User: What surface of the bacterial glutaredoxin does this minibinder cover? The target is MDTTQQRIIDIVKNNNVVLFVKGTEQLPMCGFSSSAISILRACGVENIFTFNVEDENVRQGIREYSNFPTFPQLYVKGEFIGGSDIMVEMYENGELQKVLNA
The starting binder is PPPETPEERALKEELKKQLRELSKLIRKYNRIKRKAREEGGSSEPPERILKRLSAAYLAIFEALMAVSQ

A model of the two together, with the target as the first chain:
Amino acid sequence: MDTTQQRIIDIVKNNNVVLFVKGTEQLPMCGFSSSAISILRACGVENIFTFNVEDENVRQGIREYSNFPTFPQLYVKGEFIGGSDIMVEMYENGELQKVLNA
Amino acid sequence: PPPETPEERALKEELKKQLRELSKLIRKYNRIKRKAREEGGSSEPPERILKRLSAAYLAIFEALMAVSQ
């Protein structure tokens, strides 16, 4: 297991809610990341652990880890949940709130 | 720029729907892969499927971006 994969594992295991984004929570780089942050705040998640994926090696490692090619990427309790598209759906039907509270 | 037509809106919504369905499949097969590894079995079958799903997701994502320009 390489060092990049171990970093990703440590991040998702050591933090309850992890959002990999381009940019920071205050200055998201794209509208999809902004939407994901807004949804998590609407769910009552005040301190989102955002990992800024500026390093291409880290970005590629995350894509390989999840087999998900875009950002943002949400992880809850170590499990890959999805990107902004599924977060919108899960928020609207209440499933995201259940996952966050489980 | 001119306002979005109903046809453009409908296409964007269909592409978004396809992305959501692909996201659900990717999550499902990631669970299958993780379970196979925890049980000492081969994760190669779900990994093969996941590579195809990832490529499909990216292609549809790029189509959505093109319609949104």

Reply: Two binder helices lie across a target loop carrying N67, F68, P69 and T70, the nearby F32, a strand running from E79 to G82, and a helix bearing D85, I86 and E89. All structures and changes in binding here are computed, not measured. Each mutant is compared with the baseline, the best binder so far.

User: Binder I26 rests against target F68. With I to W at position 26, is the binder predicted to attach better?

Reply: No, far less well. The mutant finds no reliable placement, perhaps because tryptophan is too bulky here.

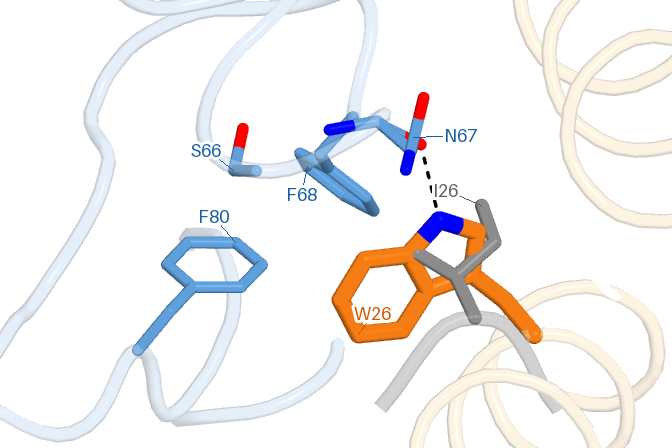
I to W at position 26 near target N67 and F68, with the old side chain gray, the new one orange and target residues blue. Throughout, dashed lines are the polar contacts of just the one model drawn; a bond that most other predictions lack is treated as absent in the text.

User: Take I to F at position 26, N to D at 30 and K to L at 33. Binder I26 meets target F68, N30 hydrogen-bonds to N67 and the S66 backbone, and K33 grazes Y65 and N67. Does predicted affinity fall?

Reply: Yes, it falls. F26 packs against target N67 and F68, but D30 loses both hydrogen bonds, possibly because aspartate lacks asparagine's donor group.

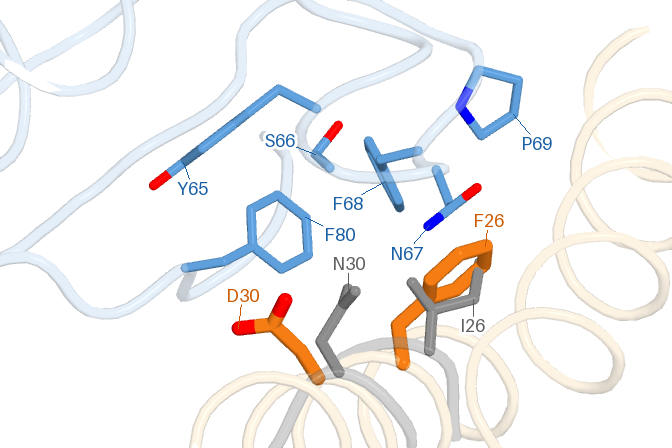
I to F at position 26 and N to D at 30, near target S66, N67 and F68.

User: Binder R34 brushes target E79. Is R to E at position 34 a predicted improvement?

Reply: No, roughly equal. Glutamate makes no lasting contact, so that light touch probably matters little.

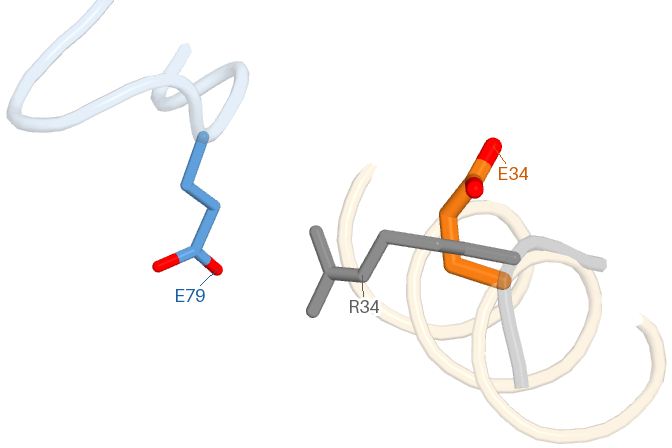
R to E at position 34, near target E79.

User: Consider K to E at position 24, R to D at 31, K to T at 33 and F to L at 61. Binder K24 meets target I86 and pairs with E89, R31 pairs with E79, K33 grazes Y65 and N67, and F61 covers F32 and T70. Keep or drop?

Reply: Drop it; predicted binding suffers badly, with no settled pose. Two salt bridges would become acid facing acid, a plausible cause.

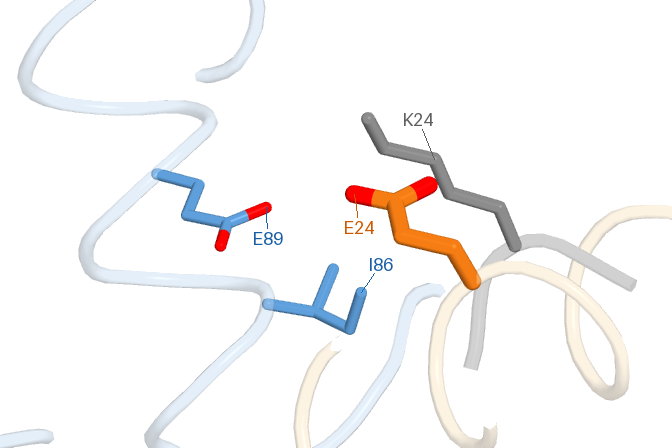
K to E at position 24, near target I86 and E89.

User: Binder Y29 has no stable target contact. Is Y to H at position 29 likely to reinforce the interaction?

Reply: No, it is likely left as is. Histidine also stays clear of the target.

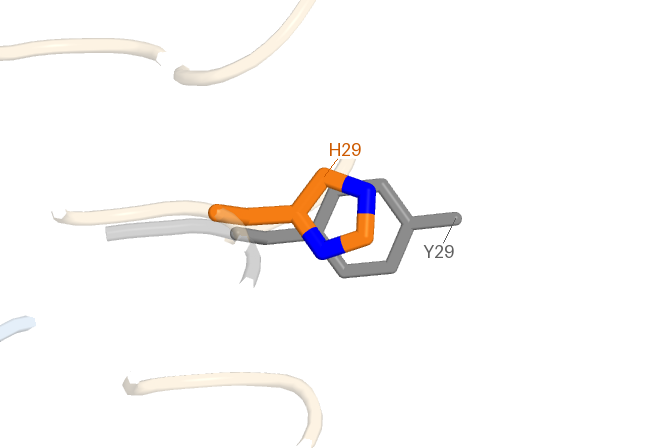
Y to H at position 29, with no target residue close enough to draw.

User: Binder R27 and R31 form salt bridges with target E79, R27 also meets I81, and R34 brushes E79. Claim: R to K at positions 27 and 31, with R to Y at 34, binds better. Agree?

Reply: Disagree; it is predicted to bind worse. Y34 hydrogen-bonds to the target's Y65 backbone, but both salt bridges vanish. Charge alone seems insufficient without arginine's reach.

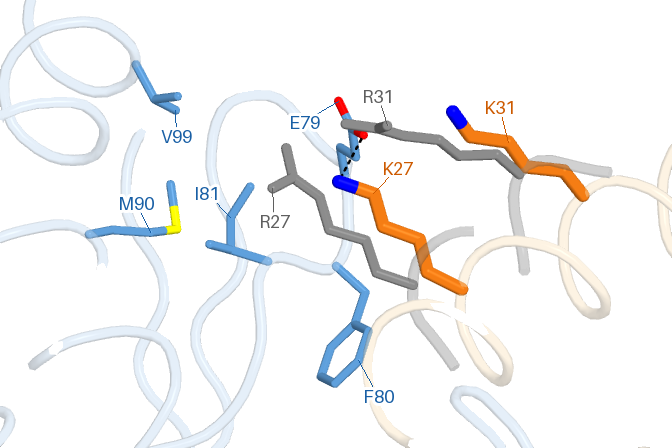
R to K at positions 27 and 31, near target E79, F80 and I81.

User: Binder I26 lies against target F68. Does I to L at position 26 improve predicted attachment?

Reply: No, it is about as before. Leucine leans on target N67 instead, while binder N30 trades its N67 hydrogen bond for packing on S66 and F80. A similarly sized side chain seems tolerated.

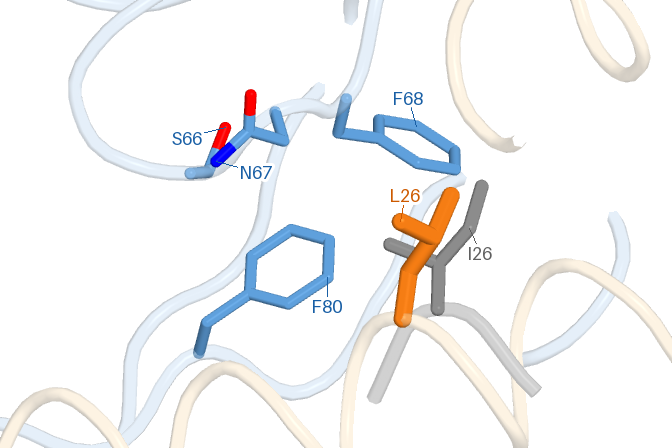
I to L at position 26, near target N67 and F68.

User: Take R to E at position 27, L to I at 58 and F to H at 61. Binder R27 meets target E79 and I81, L58 meets P69, and F61 covers F32 and T70. Is predicted affinity reduced?

Reply: Yes, sharply, and no dependable pose emerges. Repulsion from target E79 is plausible, though not isolated.

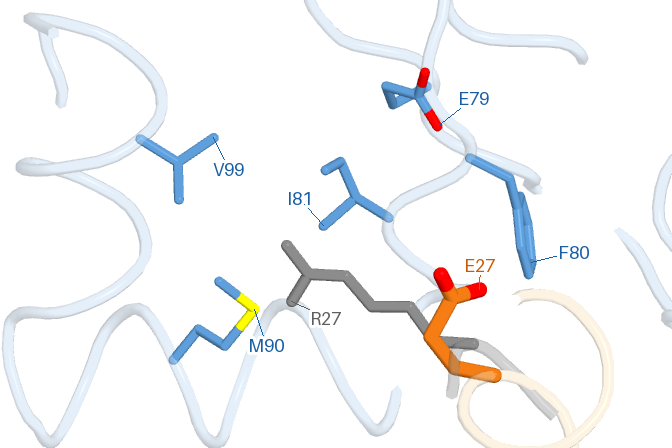
R to E at position 27, near target E79 and I81.

User: Consider L to I at position 19, R to K at 27, R to Y at 31 and L to I at 50. Binder L19 skims target D85, both arginines pair with E79, and L50 meets N67. A predicted improvement?

Reply: No, a long step backward, with no convincing placement. Removing both arginine partners of target E79 may again be costly.

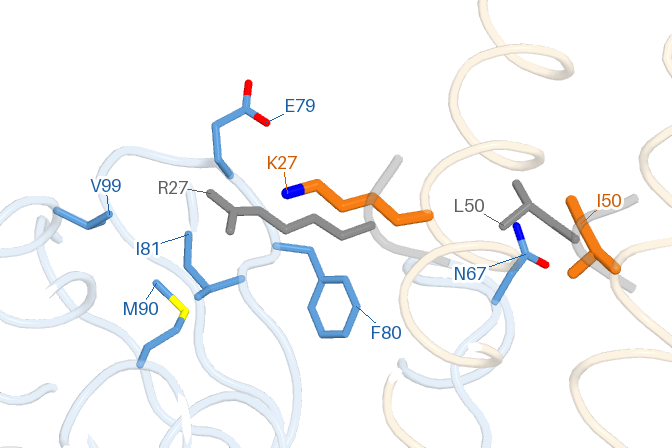
R to K at position 27 and L to I at 50, near target E79 and N67.

User: Now L to E at position 19, K to R at 24, L to Q at 50 and L to I at 58. The old residues touch target D85 lightly, I86 and E89, N67, and P69, respectively. Keep or drop?

Reply: Drop it; predicted binding suffers. R24 still pairs with target E89, but E19 sits near like-charged D85, and positions 50 and 58 lose contact. The pose shifts, breaking binder R27's salt bridge and N30's hydrogen bonds, which probably contributes.

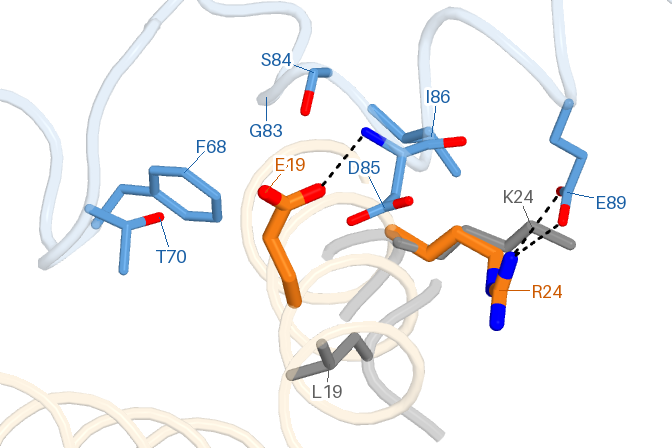
L to E at position 19 and K to R at 24, near target D85 and E89.

User: Binder S23 only grazes target F68, D85 and I86. Is S to V at position 23 likely to reinforce the interaction?

Reply: Yes, likely reinforced, and this becomes the baseline. Valine packs against target F68 and I86, apparently filling a hydrophobic gap. The gain comes despite binder R27 losing its E79 salt bridge while gaining contact with F80; I26 moves from F68 to N67.

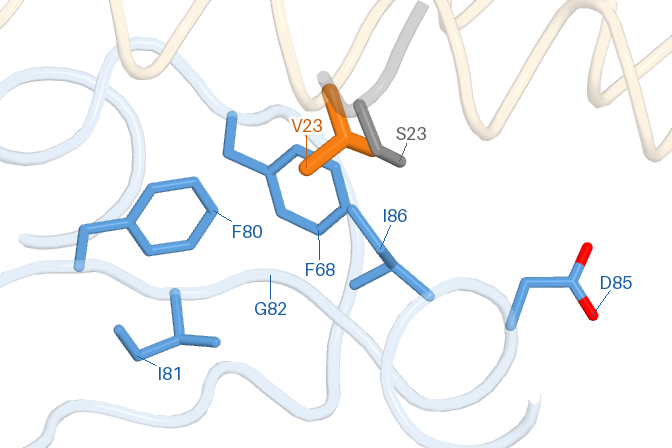
S to V at position 23, near target F68 and I86.

User: Binder K16 and L19 skim target D85, E47 has no steady contact, and F61 covers F32 and T70. Claim: K to R at position 16, L to M at 19, E to Q at 47 and F to H at 61 bind better together. Agree?

Reply: Agree, it is predicted to bind better, and all four carry forward. Q47 hydrogen-bonds to target N67, H61 retains only T70, and the others still skim D85. The new bond may help, but no substitution is isolated.

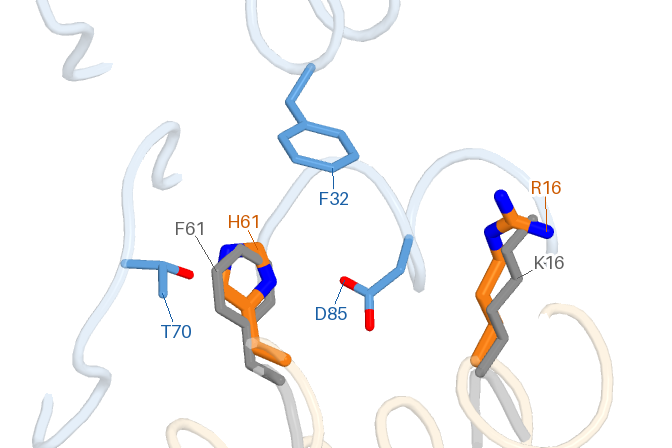
F to H at position 61 and K to R at 16, near target F32, T70 and D85.

User: Take K to R at position 33, S to G at 54 and L to N at 58. Binder K33 grazes target N67, S54 skims N67 through P69, and L58 meets P69. Is predicted attachment better?

Reply: No, it is poorer. R33 bonds to the target's Y65 backbone and N58 still meets P69, but binder N30 loses its N67 bond and H61 leaves T70. Glycine may loosen the helix.

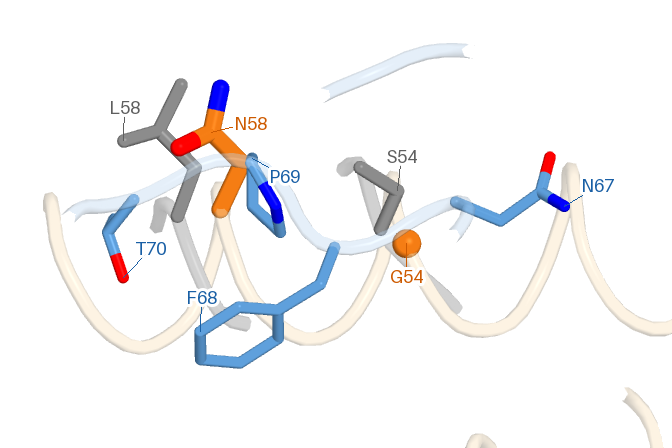
S to G at position 54 and L to N at 58, near target N67 and P69.

User: Consider R to I at position 16, R to Q at 27, N to S at 30 and Y to G at 57. The old residues touch target D85 lightly, F80 and I81, S66 and N67, and F68 through T70 plus D85, respectively. Does predicted affinity fall?

Reply: Yes, greatly. I16 and Q27 find new contacts, but G57 hardly reaches target P69, and binder K24 and R31 lose their salt bridges. Removing the tyrosine ring probably leaves the loop uncovered.

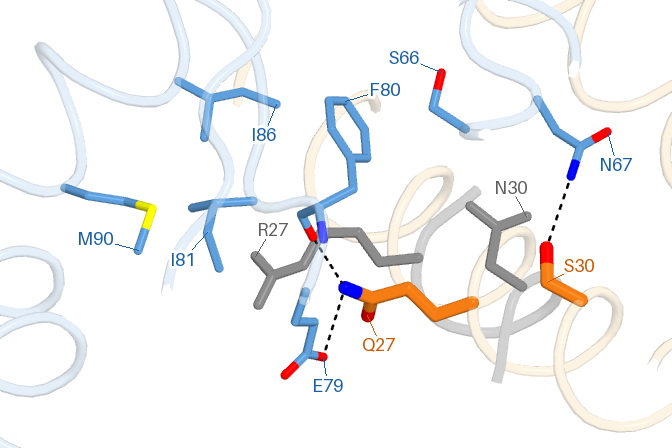
R to Q at position 27 and N to S at 30, near target N67, F80 and I81.

User: Next, P to S at position 1, E to D at 4 and S to V at 43, none of which steadily touches the target. A predicted improvement?

Reply: Yes, an improvement, and the new baseline. The replacements make no lasting contact either, so the contacts do not explain it.

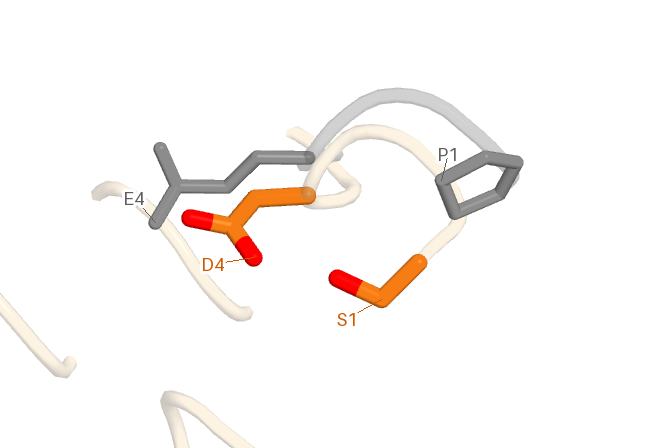
P to S at position 1 and E to D at 4, with no target residue close enough to draw.

User: Binder Y57 lies across target F68, P69 and T70. Keep or drop Y to Q at position 57?

Reply: Drop it; predicted binding suffers greatly. Glutamine still meets F68 and P69 and hydrogen-bonds to T70, but binder V23 leaves F68 and R20 leaves D85 and I86. The broad ring probably supports the surrounding packing.

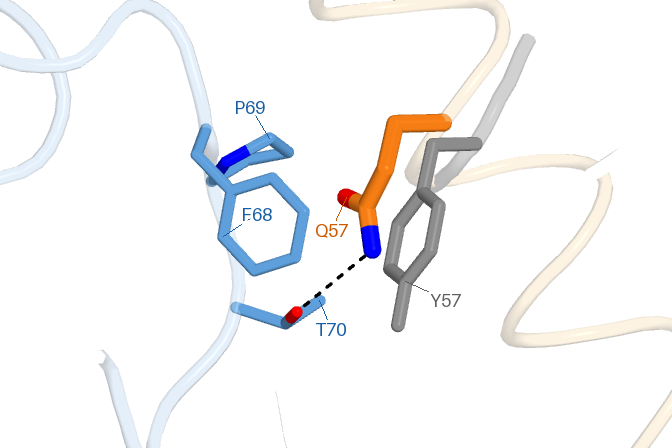
Y to Q at position 57, near target F68, P69 and T70.

User: Take R to P at position 27, N to Q at 30, K to R at 33 and L to H at 50. Binder R27 meets target F80 and I81 and again pairs with E79, N30 bonds to S66 and N67, K33 grazes N67, and L50 rests on it. Is the interaction likely reinforced?

Reply: No, likely undermined severely, with no reliable pose. Proline could disrupt the helix besides removing arginine's contacts.

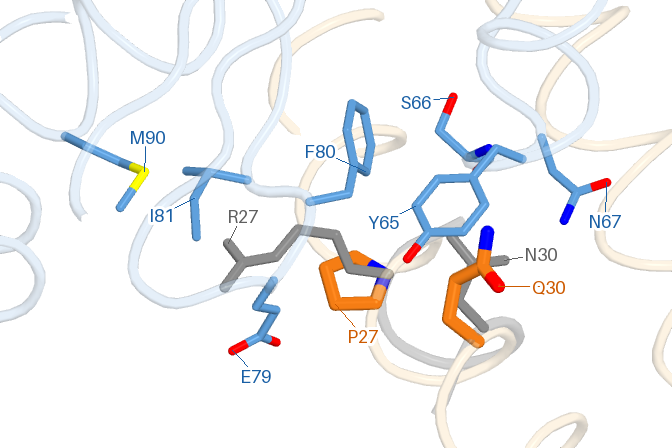
R to P at position 27 and N to Q at 30, laid onto the baseline's pose near target N67 and E79.

User: Binder M19 skims target D85, R31 pairs with E79, and L50 meets N67. Claim: M to L at position 19, R to E at 31 and L to H at 50 bind better together. Agree?

Reply: Disagree; predicted binding is far worse. H50 adds a hydrogen bond to target N67, but E31 loses contact. Reversing the charge facing E79 is the likeliest cause.

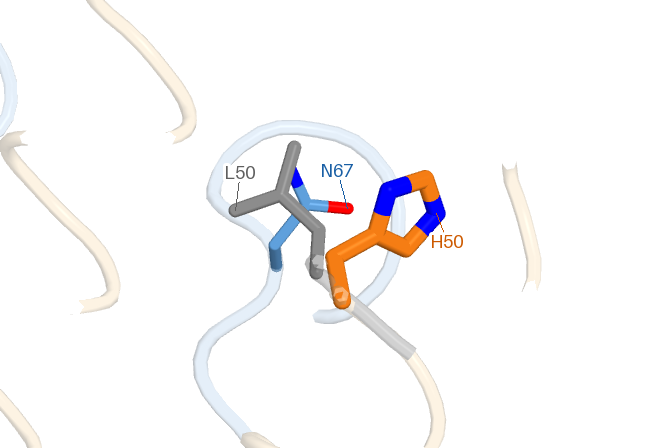
L to H at position 50, near target N67.

User: Consider R to Y at position 27, Q to P at 47, S to H at 54 and Y to H at 57. Binder R27 meets target E79 through I81, Q47 bonds to N67, S54 skims the loop, and Y57 covers F68 through T70. Is predicted attachment better?

Reply: No, far poorer, with no settled placement. Several contacts change and proline enters a helix, so the cause is unclear.

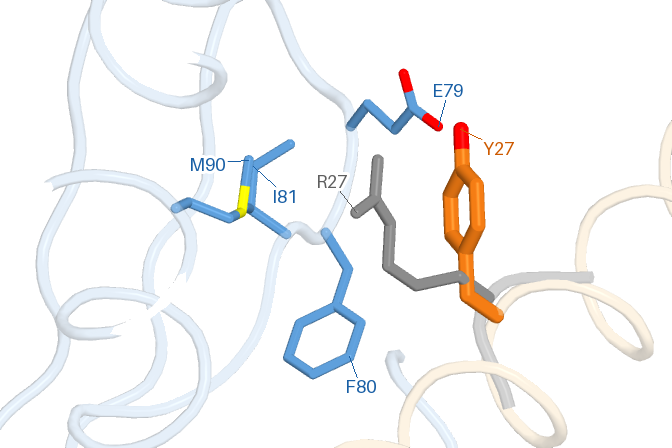
R to Y at position 27, laid onto the baseline's pose near target E79, F80 and I81.

User: Which design is best overall?

Reply: The one carrying S1, D4, R16, M19, V23, V43, Q47 and H61, predicted to bind far better than the start: SPPDTPEERALKEELRKQMRELVKLIRKYNRIKRKAREEGGSVEPPQRILKRLSAAYLAIHEALMAVSQ

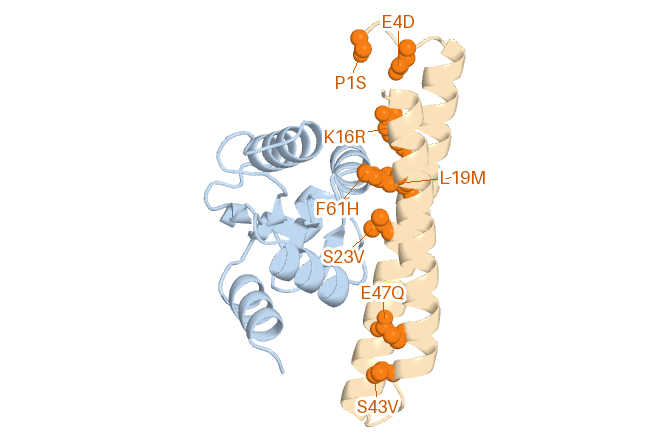
The final complex, with the target pale blue, the binder pale orange and changed side chains as orange spheres.

User: What does this target want from a binder?

Reply: The predictions favor a small hydrophobic side chain, valine, at position 23 against target F68 and I86, and tyrosine at 57 across F68, P69 and T70. Isoleucine or leucine suits 26, while L58 and M65 cover target P69 and F32. Mostly on evidence from combined substitutions, they also favor arginines at 27 and 31 facing target E79, positive side chains at 20 and 24 facing E89, and amides at 30 and 47 bonding to N67. They disfavor acids opposite the target's acids, tryptophan at 26, prolines within the contacting helices, and loss of the tyrosine at 57.